Side-chain replacements in a minibinder against a bacterial DUF1638 protein

A tryptophan on one of the helices of the target, a bacterial DUF1638 domain-containing protein, lay among methionines and isoleucines at the site addressed by a 65-residue minibinder. All structures and binding effects described here were computed, and none was measured.

Target sequence: MKNKKSLISCPIFRDELEIVLPSDMDLNIHFMDQRIHTDARLMAQQLKMAVSTAGNSEISLLIGRDCHCEFSIIDFAKSINARTPQAKNCIEAILGPEETDRLQKNRTAIHTRGWMRMIRQSISFDGIIGDTIRIMLGYFERIVLLDYGVRPFSDEDILAYYDLLQVPIEIEQVKLDYFEGVLGRLLE

Starting binder sequence: MSREALEAALRKIFDDEEDVERVLKFVKKNDISLPTIYFLIFILRIQLDKDELRHFMKSWVEKNQ

Predicted starting complex, target first:
């Protein structure tokens, strides 16, 4: 038997990981708390705790470089001999730089199911966040939701998200082959 | 969450300390919590490059003074 592998992941990637990871892979996945996106101290705490829990396993970090953390995620990964993705952020990890740039043209934001959960949770936690988010997202002409063909968005889901954010929503059918490559290199 | 952490995050966006100070004053004046501004910086930084984010934040502060 090979050494146990541990993946410490931002919770944003839950849906993509479910789709692309082989069901028989011997991998421990540790999802961090969703609130790490609003708290650099919690990010640092959760990251240290997840690594401690992973023990002697080979550790991979699926965490965006742009996430708030009290310490350098890159330097931390080096200190524990953990692998990190080459992508700048979660969207680039999923789509790659070319598709990300193409879709983000003309004041377009890219959201995923993980983004929908993150934003809904943040707004439910603090109503001031909700009002401020709507003002800021008014910069965007549209939000593109990524659909992987496994769990399509219903009209009700789309209308509810539009009502929440007040930004027009479009669906983009995409494949996860880029993300599979990122994950394959991360877990070698 | 500390004011120092917000300052560090803003220095990744702005080269000019005067711009950092303007944003900090705006956040305080409008009673925007640290978790809120951290979250906004995070979600916007993924969708905008550094120049776009800097321009957006400067415009946002200027429009609401």
């Amino acid at each position: 038997m090979k050494n146990k592998k541990s993946l410490i992941s931002c919770p944003i990637f839950r849906d993509e990981l479910e789709i692309v990871l082989p069901s028989d892979m011997d991998l421990n996945i540790h999802f961090m708390d969703q609130r790490i996106h609003t708290d650099a101290r919690l990010m640092a705490q959760q990251l240290k705790m997840a690594v401690s829990t992973a023990g002697n396993s080979e550790i991979s970090l699926l965490i965006g470089r742009d996430c708030h953390c009290e310490f350098s995620i890159i330097d931390f990964a080096k200190s524990i001999n953990a692998r990190t993705p080459q992508a700048k952020n979660c969207i680039e990890a999923i789509l790659g730089p070319e598709e990300t740039d193409r879709l983000q043209k003309n004041r377009t934001a890219i959201h995923t199911r993980g983004w929908m959960r993150m934003i809904r949770q943040s707004i439910s936690f603090d109503g001031i966040i909700g009002d401020t988010i709507r003002i800021m997202l008014g910069y965007f002409e549209r939000i593109v939701l990524l659909d992987y063909g496994v769990r399509p968005f219903s009209d009700e889901d789309i209308l509810a998200y539009y009502d929440l954010l007040q930004v027009p929503i479009e669906i983009e059918q995409v494949k996860l082959d880029y993300f599979e490559g990122v994950l394959g290199r991360l877990l070698e | 969450m500390s004011r120092e952490a917000l300052e560090a995050a803003l220095r990744k966006i702005f080269d000019d300390e005067e711009d950092v100070e303007r944003v900090l004053k705006f956040v305080k004046k409008n009673d925007i919590s640290l978790p809120t501004i951290y979250f906004l910086i995070f979600i916007l930084r993924i969708q905008l490059d550094k120049d776009e984010l800097r321009h957006f934040m400067k415009s946002w502060v200027e429009k609401n003074q």

The binder initially met the target mainly through its third helix, with support from the fourth. Each trial replaced binder residues in the parent sequence, meaning the best design so far, and was compared with that parent.

Trial 1. The replacements were Leu40 to Met, Ile46 to Tyr and Phe56 to Tyr. On the target, Leu40 had touched Thr132, Ile133 and Met136; Ile46 had touched Asn89, Ile91 and Trp115; and Phe56 had touched Met136 and Tyr139. The result was a predicted loss. Met40 gave up target Ile133, and Tyr46 exchanged Ile91 for Cys67 and Cys90. Poorer hydrophobic fit may have outweighed the new hydrogen bonds from Tyr56 to the target backbone.

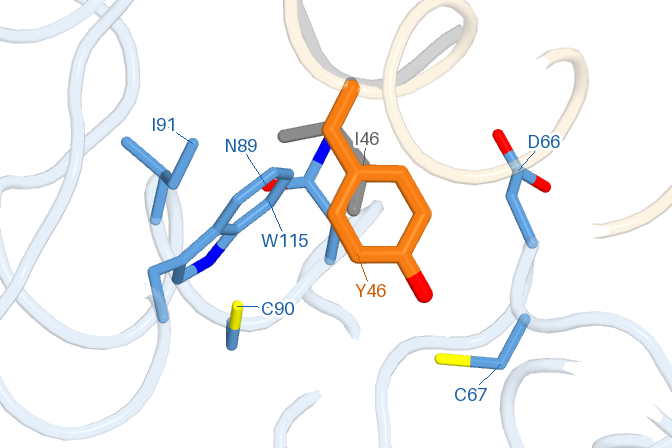
Ile46 to Tyr near target Cys67, Asn89, Ile91 and Trp115, with the old side chain gray, the new one orange and target residues blue. Only one of the repeated predictions is pictured each time, with dashes for its possible hydrogen bonds; the text goes by what most predictions agree on, which may be fewer bonds.

Trial 2. Ile46 to Val was tested alone, shortening the third-helix side chain that met target Asn89, Ile91 and Trp115. Predicted binding was essentially unchanged, and the parent stood. Valine kept those partners and the backbone hydrogen bond to target Gln104, suggesting that isoleucine's extra carbon was dispensable.

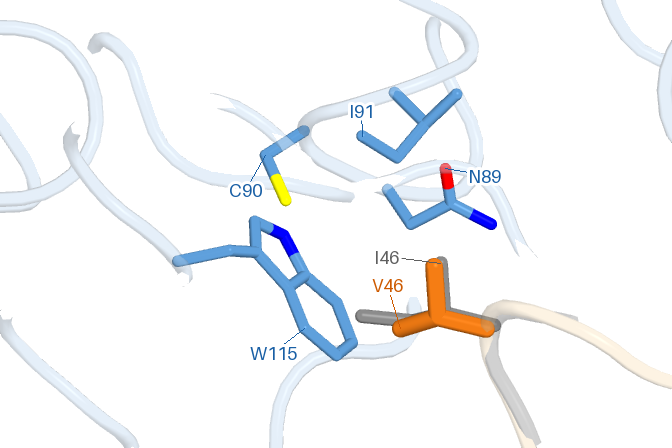
Ile46 to Val beside target Asn89, Ile91 and Trp115.

Trial 3. Met1 to Asn, Pro35 to His and Gln47 to Trp were combined. Met1 and Pro35 had only grazed the target around Thr38, whereas Gln47 had hydrogen-bonded to target Gln104 and the Ile110 backbone while resting against Ala109, Trp115 and Phe140. A large predicted loss followed, and the binder could not be placed reliably. A bulky indole probably could not reproduce glutamine's fit and hydrogen bonds, although that replacement was not isolated.

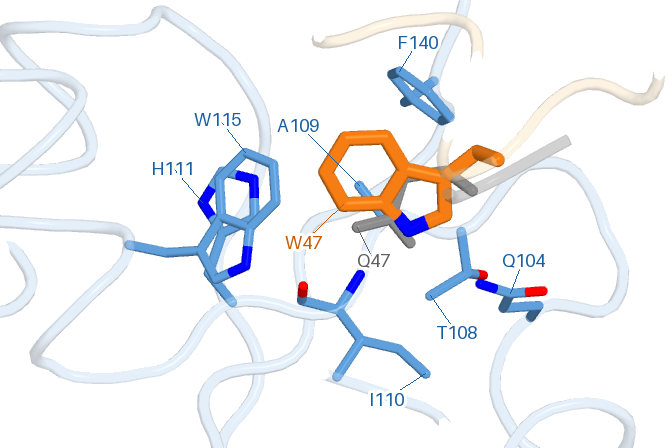
Gln47 to Trp among target Gln104, Ala109, Ile110, Trp115 and Phe140.

Trial 4. Phe56 to His altered the fourth-helix ring lying against target Met136 and Tyr139. This produced a predicted gain and became the parent sequence. Histidine retained both contacts and added a hydrogen bond to the Met136 backbone, so the position appeared to suit a ring with a polar edge. Tyrosine had bonded there too in trial 1, where accompanying replacements may have masked any benefit.

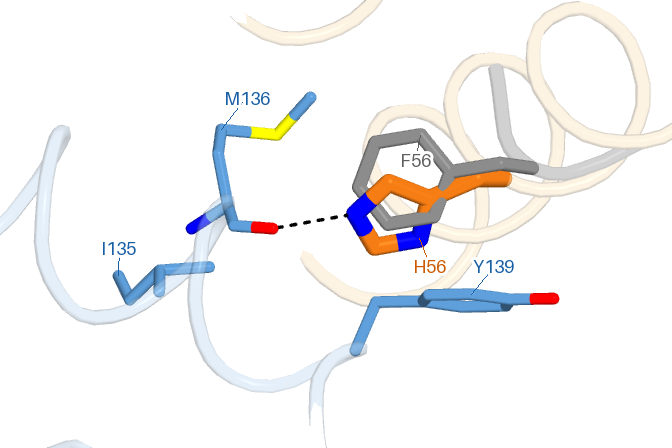
Phe56 to His beside target Ile135, Met136 and Tyr139.

Trial 5. Ala9 to Val, in the first helix, accompanied Leu40 to Ile and Ile46 to Asn. Ala9 had brushed target His68, Leu40 had met Thr132, Ile133 and Met136, and Ile46 had met Asn89, Ile91 and Trp115. Together they gave a predicted loss. Val9 settled against target His68, but Ile40 lost Thr132 and the polar Asn46 lost Ile91. Tyrosine had also missed Ile91, hinting that position 46 needed a branched aliphatic group.

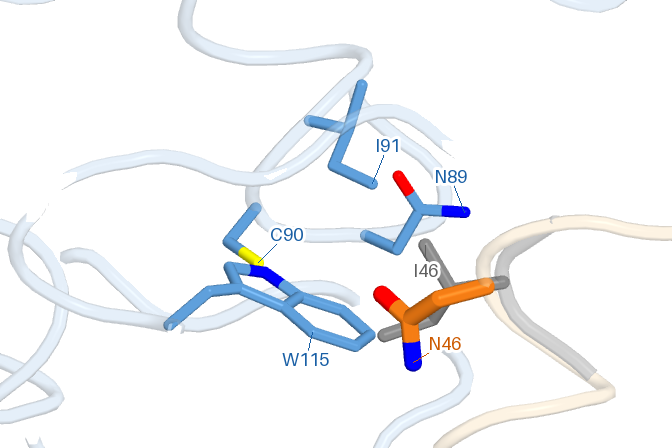
Ile46 to Asn near target Asn89, Ile91 and Trp115.

Trial 6. The third helix received Pro35 to Tyr, Tyr38 to Arg and Gln47 to Asp. Pro35 had skimmed target Thr38 and Asp126, Tyr38 had covered Thr38, Asp39, Ala40 and His68, and Gln47 had bridged Gln104 and Ile110. The combination registered a predicted loss. Tyr35 reached target Ile128, but Arg38 left Asp39 and Ala40. The shorter, charged Asp47 kept its hydrogen bonds without packing against target Ile110 or Trp115, so reduced packing was a plausible cause.

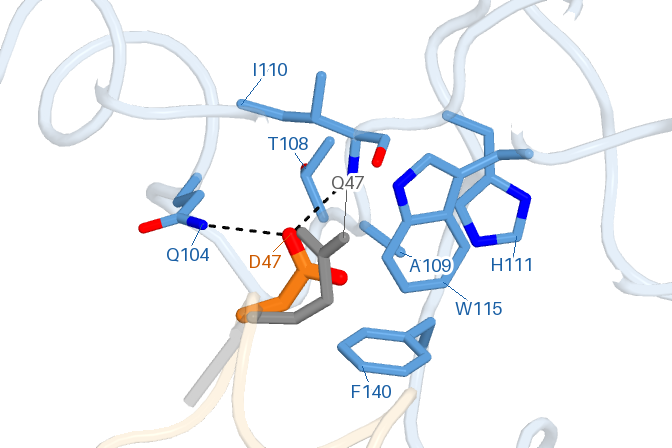
Gln47 to Asp among target Gln104, Ala109, Ile110, Trp115 and Phe140.

Trial 7. Asn30 to His changed a second-helix residue with no persistent target contact. It made no appreciable difference to predicted binding and was not kept. Histidine likewise stayed clear of the interface.

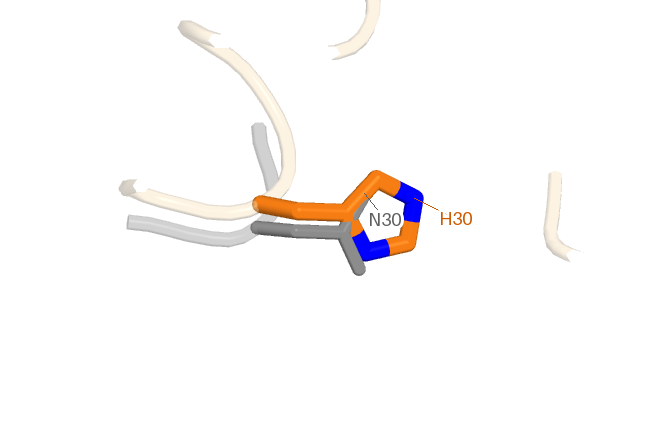
Asn30 to His, with no target residue near enough to be drawn.

Trial 8. Lys12 to Leu and Phe26 to Val were paired with Ile46 to Val. Neither Lys12 nor Phe26 had engaged the target steadily, while Ile46 had lain against Asn89, Ile91 and Trp115. A predicted gain resulted, and all three entered the parent sequence. Val46 preserved the old contacts, Val26 made none, Leu12 grazed target His68, and binder Tyr38 gained target His37. These shifts did not clearly explain the gain. Since Val46 alone had been neutral, the other replacements may have adjusted the packing of the binder's helices.

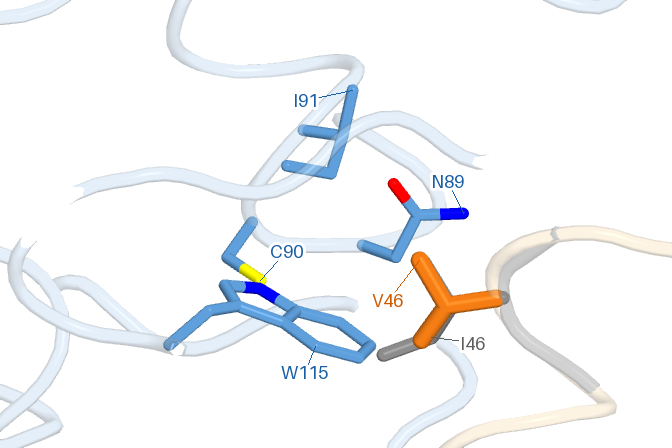
Ile46 to Val beside target Asn89, Cys90, Ile91 and Trp115.

Trial 9. Arg3 to Lys and Ala5 to Asp in the first helix were joined by Ser33 to Pro in a loop. Arg3 had lacked a steady partner, and Ala5 and Ser33 had lightly touched target Ala40 and Ile129, respectively. The set brought a predicted gain and was carried forward. Asp5 formed a salt bridge with target Arg41, despite the nearby negative charge of Glu70, and Pro33 packed against target Ile129. Charge pairing and a stiffer loop could each have helped, but their effects were not separated.

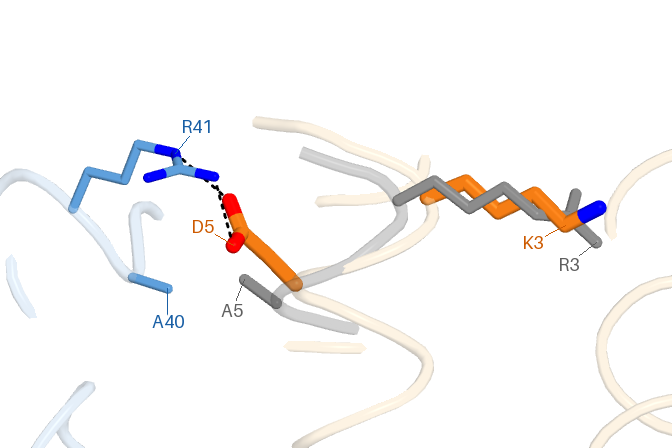
Ala5 to Asp and Arg3 to Lys, with target Ala40 and Arg41.

Trial 10. The replacements were Leu6 to Val, Ile43 to Leu and Trp60 to Phe. Leu6 had made no lasting contact, Ile43 had touched target Trp115 and Ile133, and Trp60 had touched Met136. Predicted binding stayed level, leaving the parent in place. Leu43 traded target Ile133 for Ile119, Phe60 still met Met136, and Val6 remained off the interface. One hydrophobic arrangement had apparently been exchanged for an equivalent one.

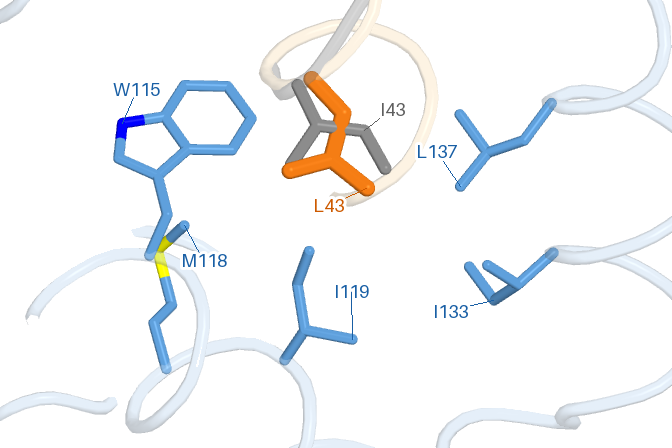
Ile43 to Leu among target Trp115, Ile119 and Ile133.

Trial 11. Ile43 to Leu was examined alone, at the position facing target Trp115 and Ile133. Neither a gain nor a loss was predicted, and isoleucine was retained. Leucine added target Ile119, but binder Phe39 lost Ile133, suggesting that packing had merely been redistributed.

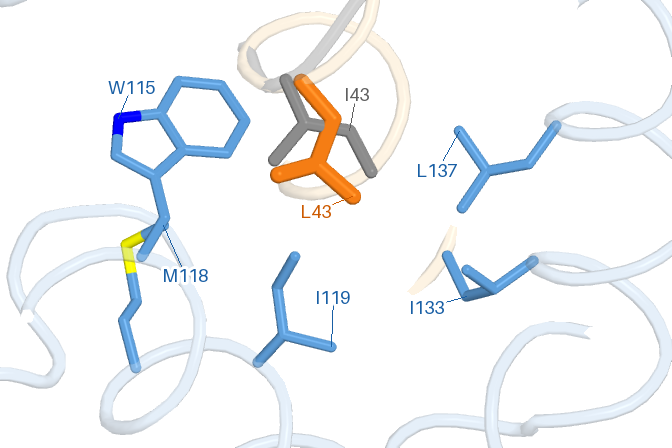
Ile43 to Leu with target Trp115, Met118, Ile119 and Ile133.

Trial 12. Tyr38 to Ala, Leu40 to Ala and Trp60 to Phe were made together. Tyr38 had spanned target His37 through Ala40 and hydrogen-bonded to His68, Leu40 had met Ile133 and Met136, and Trp60 had met Met136. The outcome was a predicted loss. Ala38 reached only target Thr38, Ala40 of the binder reached only Met136, and binder Asp5 lost its salt bridge. Phe60 added target Ile135 and had been tolerated in trial 10, making the alanine truncations the likelier cause.

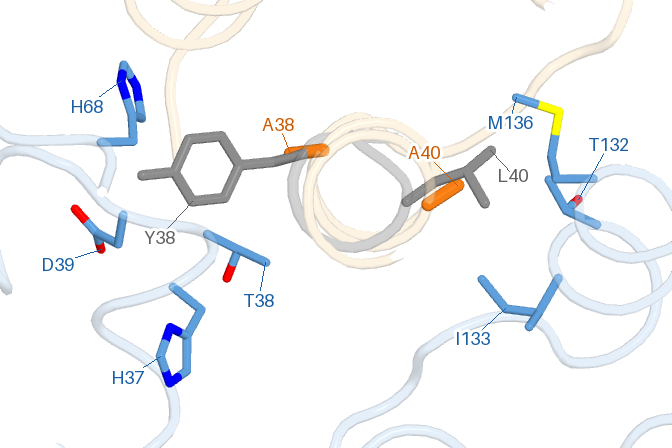
Tyr38 to Ala and Leu40 to Ala, with target His37, Thr38, His68, Ile133 and Met136.

Trial 13. Ala8 to Lys lengthened a first-helix residue that had brushed target His68. The prediction was effectively flat, so the replacement was dropped. Lysine approached target Glu70 without forming a salt bridge, probably too loosely for the opposite charges to help.

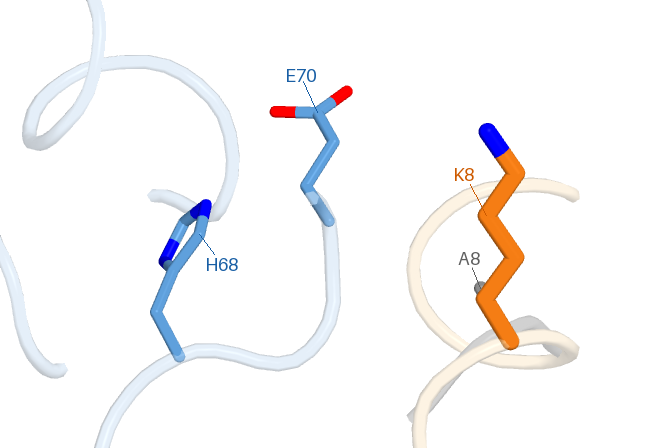
Ala8 to Lys near target His68 and Glu70.

Trial 14. Pro35 to Lys replaced a residue in marginal contact with target Thr38 and Ile128. Predicted binding held steady, and proline stayed. Lysine hydrogen-bonded to the backbone of target Asp126 and lay along Gly127 and Ile128, but the cost of ordering a flexible side chain may have offset these contacts.

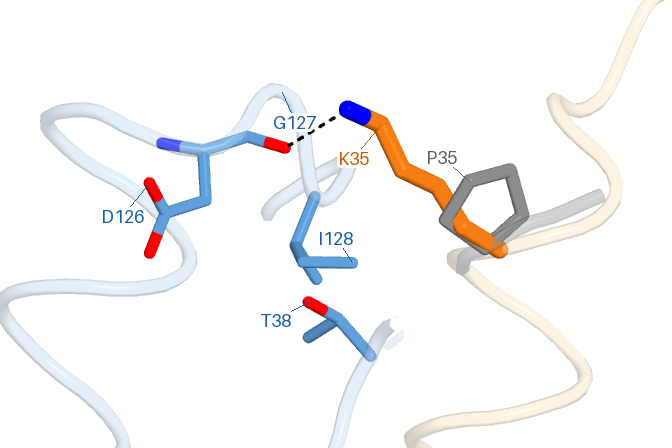
Pro35 to Lys beside target Asp126, Gly127 and Ile128.

Trial 15. Pro35 to Lys and Ile43 to Leu were combined with Gln65 to Glu. Pro35 had grazed target Thr38 and Ile128, Ile43 had met Trp115 and Ile133, and the terminal Gln65 had no regular partner. No clear change was predicted, and the parent was kept. Lys35 again bonded to the target Asp126 backbone, Leu43 exchanged Ile133 for Ile119, and Glu65 stayed free. The individually neutral replacements showed no sign of cooperating.

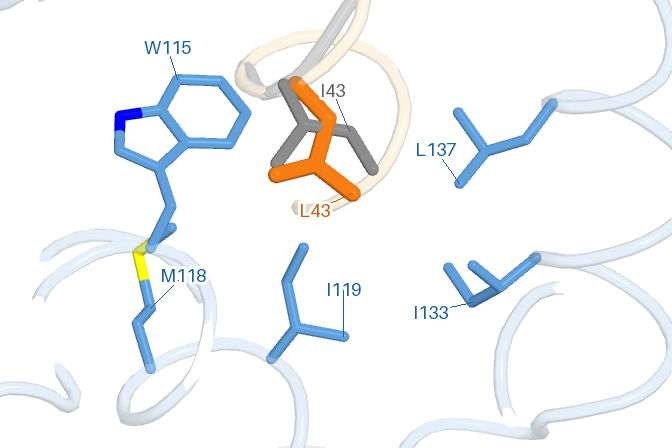
Ile43 to Leu near target Trp115, Ile119 and Ile133.

Trial 16. Ile37 to Met altered a third-helix residue that had just reached target Thr132. The effect on predicted binding was negligible, and it was not adopted. Methionine made no sustained contact, suggesting that this position contributed little to the interface.

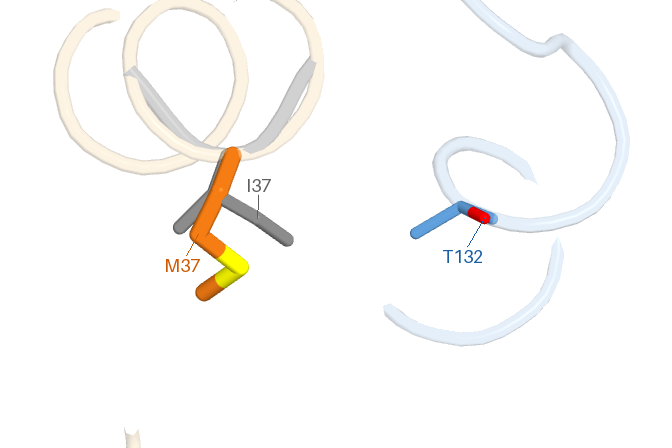
Ile37 to Met near target Thr132.

Trial 17. Phe39 to Tyr, Leu40 to Met and Leu44 to Lys were introduced together. Phe39 had nestled among target His37, Thr38, Met118, Ile119, Ser122, Ile128 and Ile133; Leu40 had touched Ile133 and Met136; and Leu44 had touched Met136 and Phe140. The predicted loss was large. Tyr39 hydrogen-bonded to target Asp126 but left His37, Met118, Ile119 and Ile133. Met40 also left Ile133, and Lys44 gave up packing on Met136 while bonding to the target backbone. A hydroxyl and a charge on this nonpolar face probably displaced the helix, though no replacement was isolated.

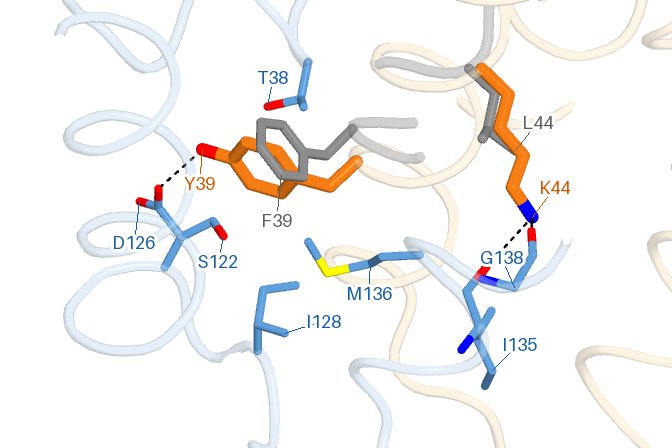
Phe39 to Tyr and Leu44 to Lys, with target Ser122, Asp126, Ile135, Met136 and Gly138.

The best design overall came from trial 9 and showed a large predicted gain over the start, with a confidently modelled interface. It carried Arg3 to Lys, Ala5 to Asp, Lys12 to Leu, Phe26 to Val, Ser33 to Pro, Ile46 to Val and Phe56 to His.

Final binder sequence: MSKEDLEAALRLIFDDEEDVERVLKVVKKNDIPLPTIYFLIFILRVQLDKDELRHHMKSWVEKNQ

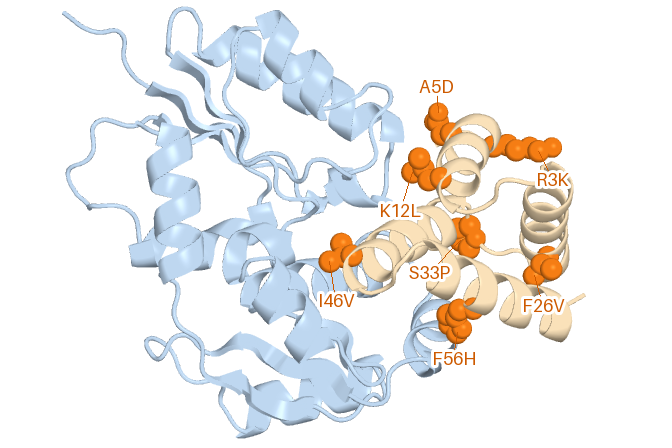
The final complex, with the target pale blue, the binder pale orange and side chains differing from the start as orange spheres.

The predictions favored a hydrophobic third helix against the target surface formed by Trp115, Met118, Ile119, Ile133, Met136 and Phe140. On the binder, this meant Phe39, Leu40, Leu44, isoleucine or leucine at 43, and valine or isoleucine at 46 to reach target Ile91. Binder Tyr38 supplied a broad ring near target His37 and His68, and Gln47 supplied a neutral amide bonding to target Gln104 and Ile110.

At the margins, the predictions favored histidine at binder position 56, bonding to the target Met136 backbone, and a design with Asp5 facing target Arg41 and Pro33 against target Ile129. They argued against truncating binder positions 38 and 40, placing bulky or polar groups at 46, enlarging or charging 47, and adding polarity at 39 and 44, although each warning came from combined replacements. New hydrogen bonds were not expected to compensate for lost hydrophobic packing.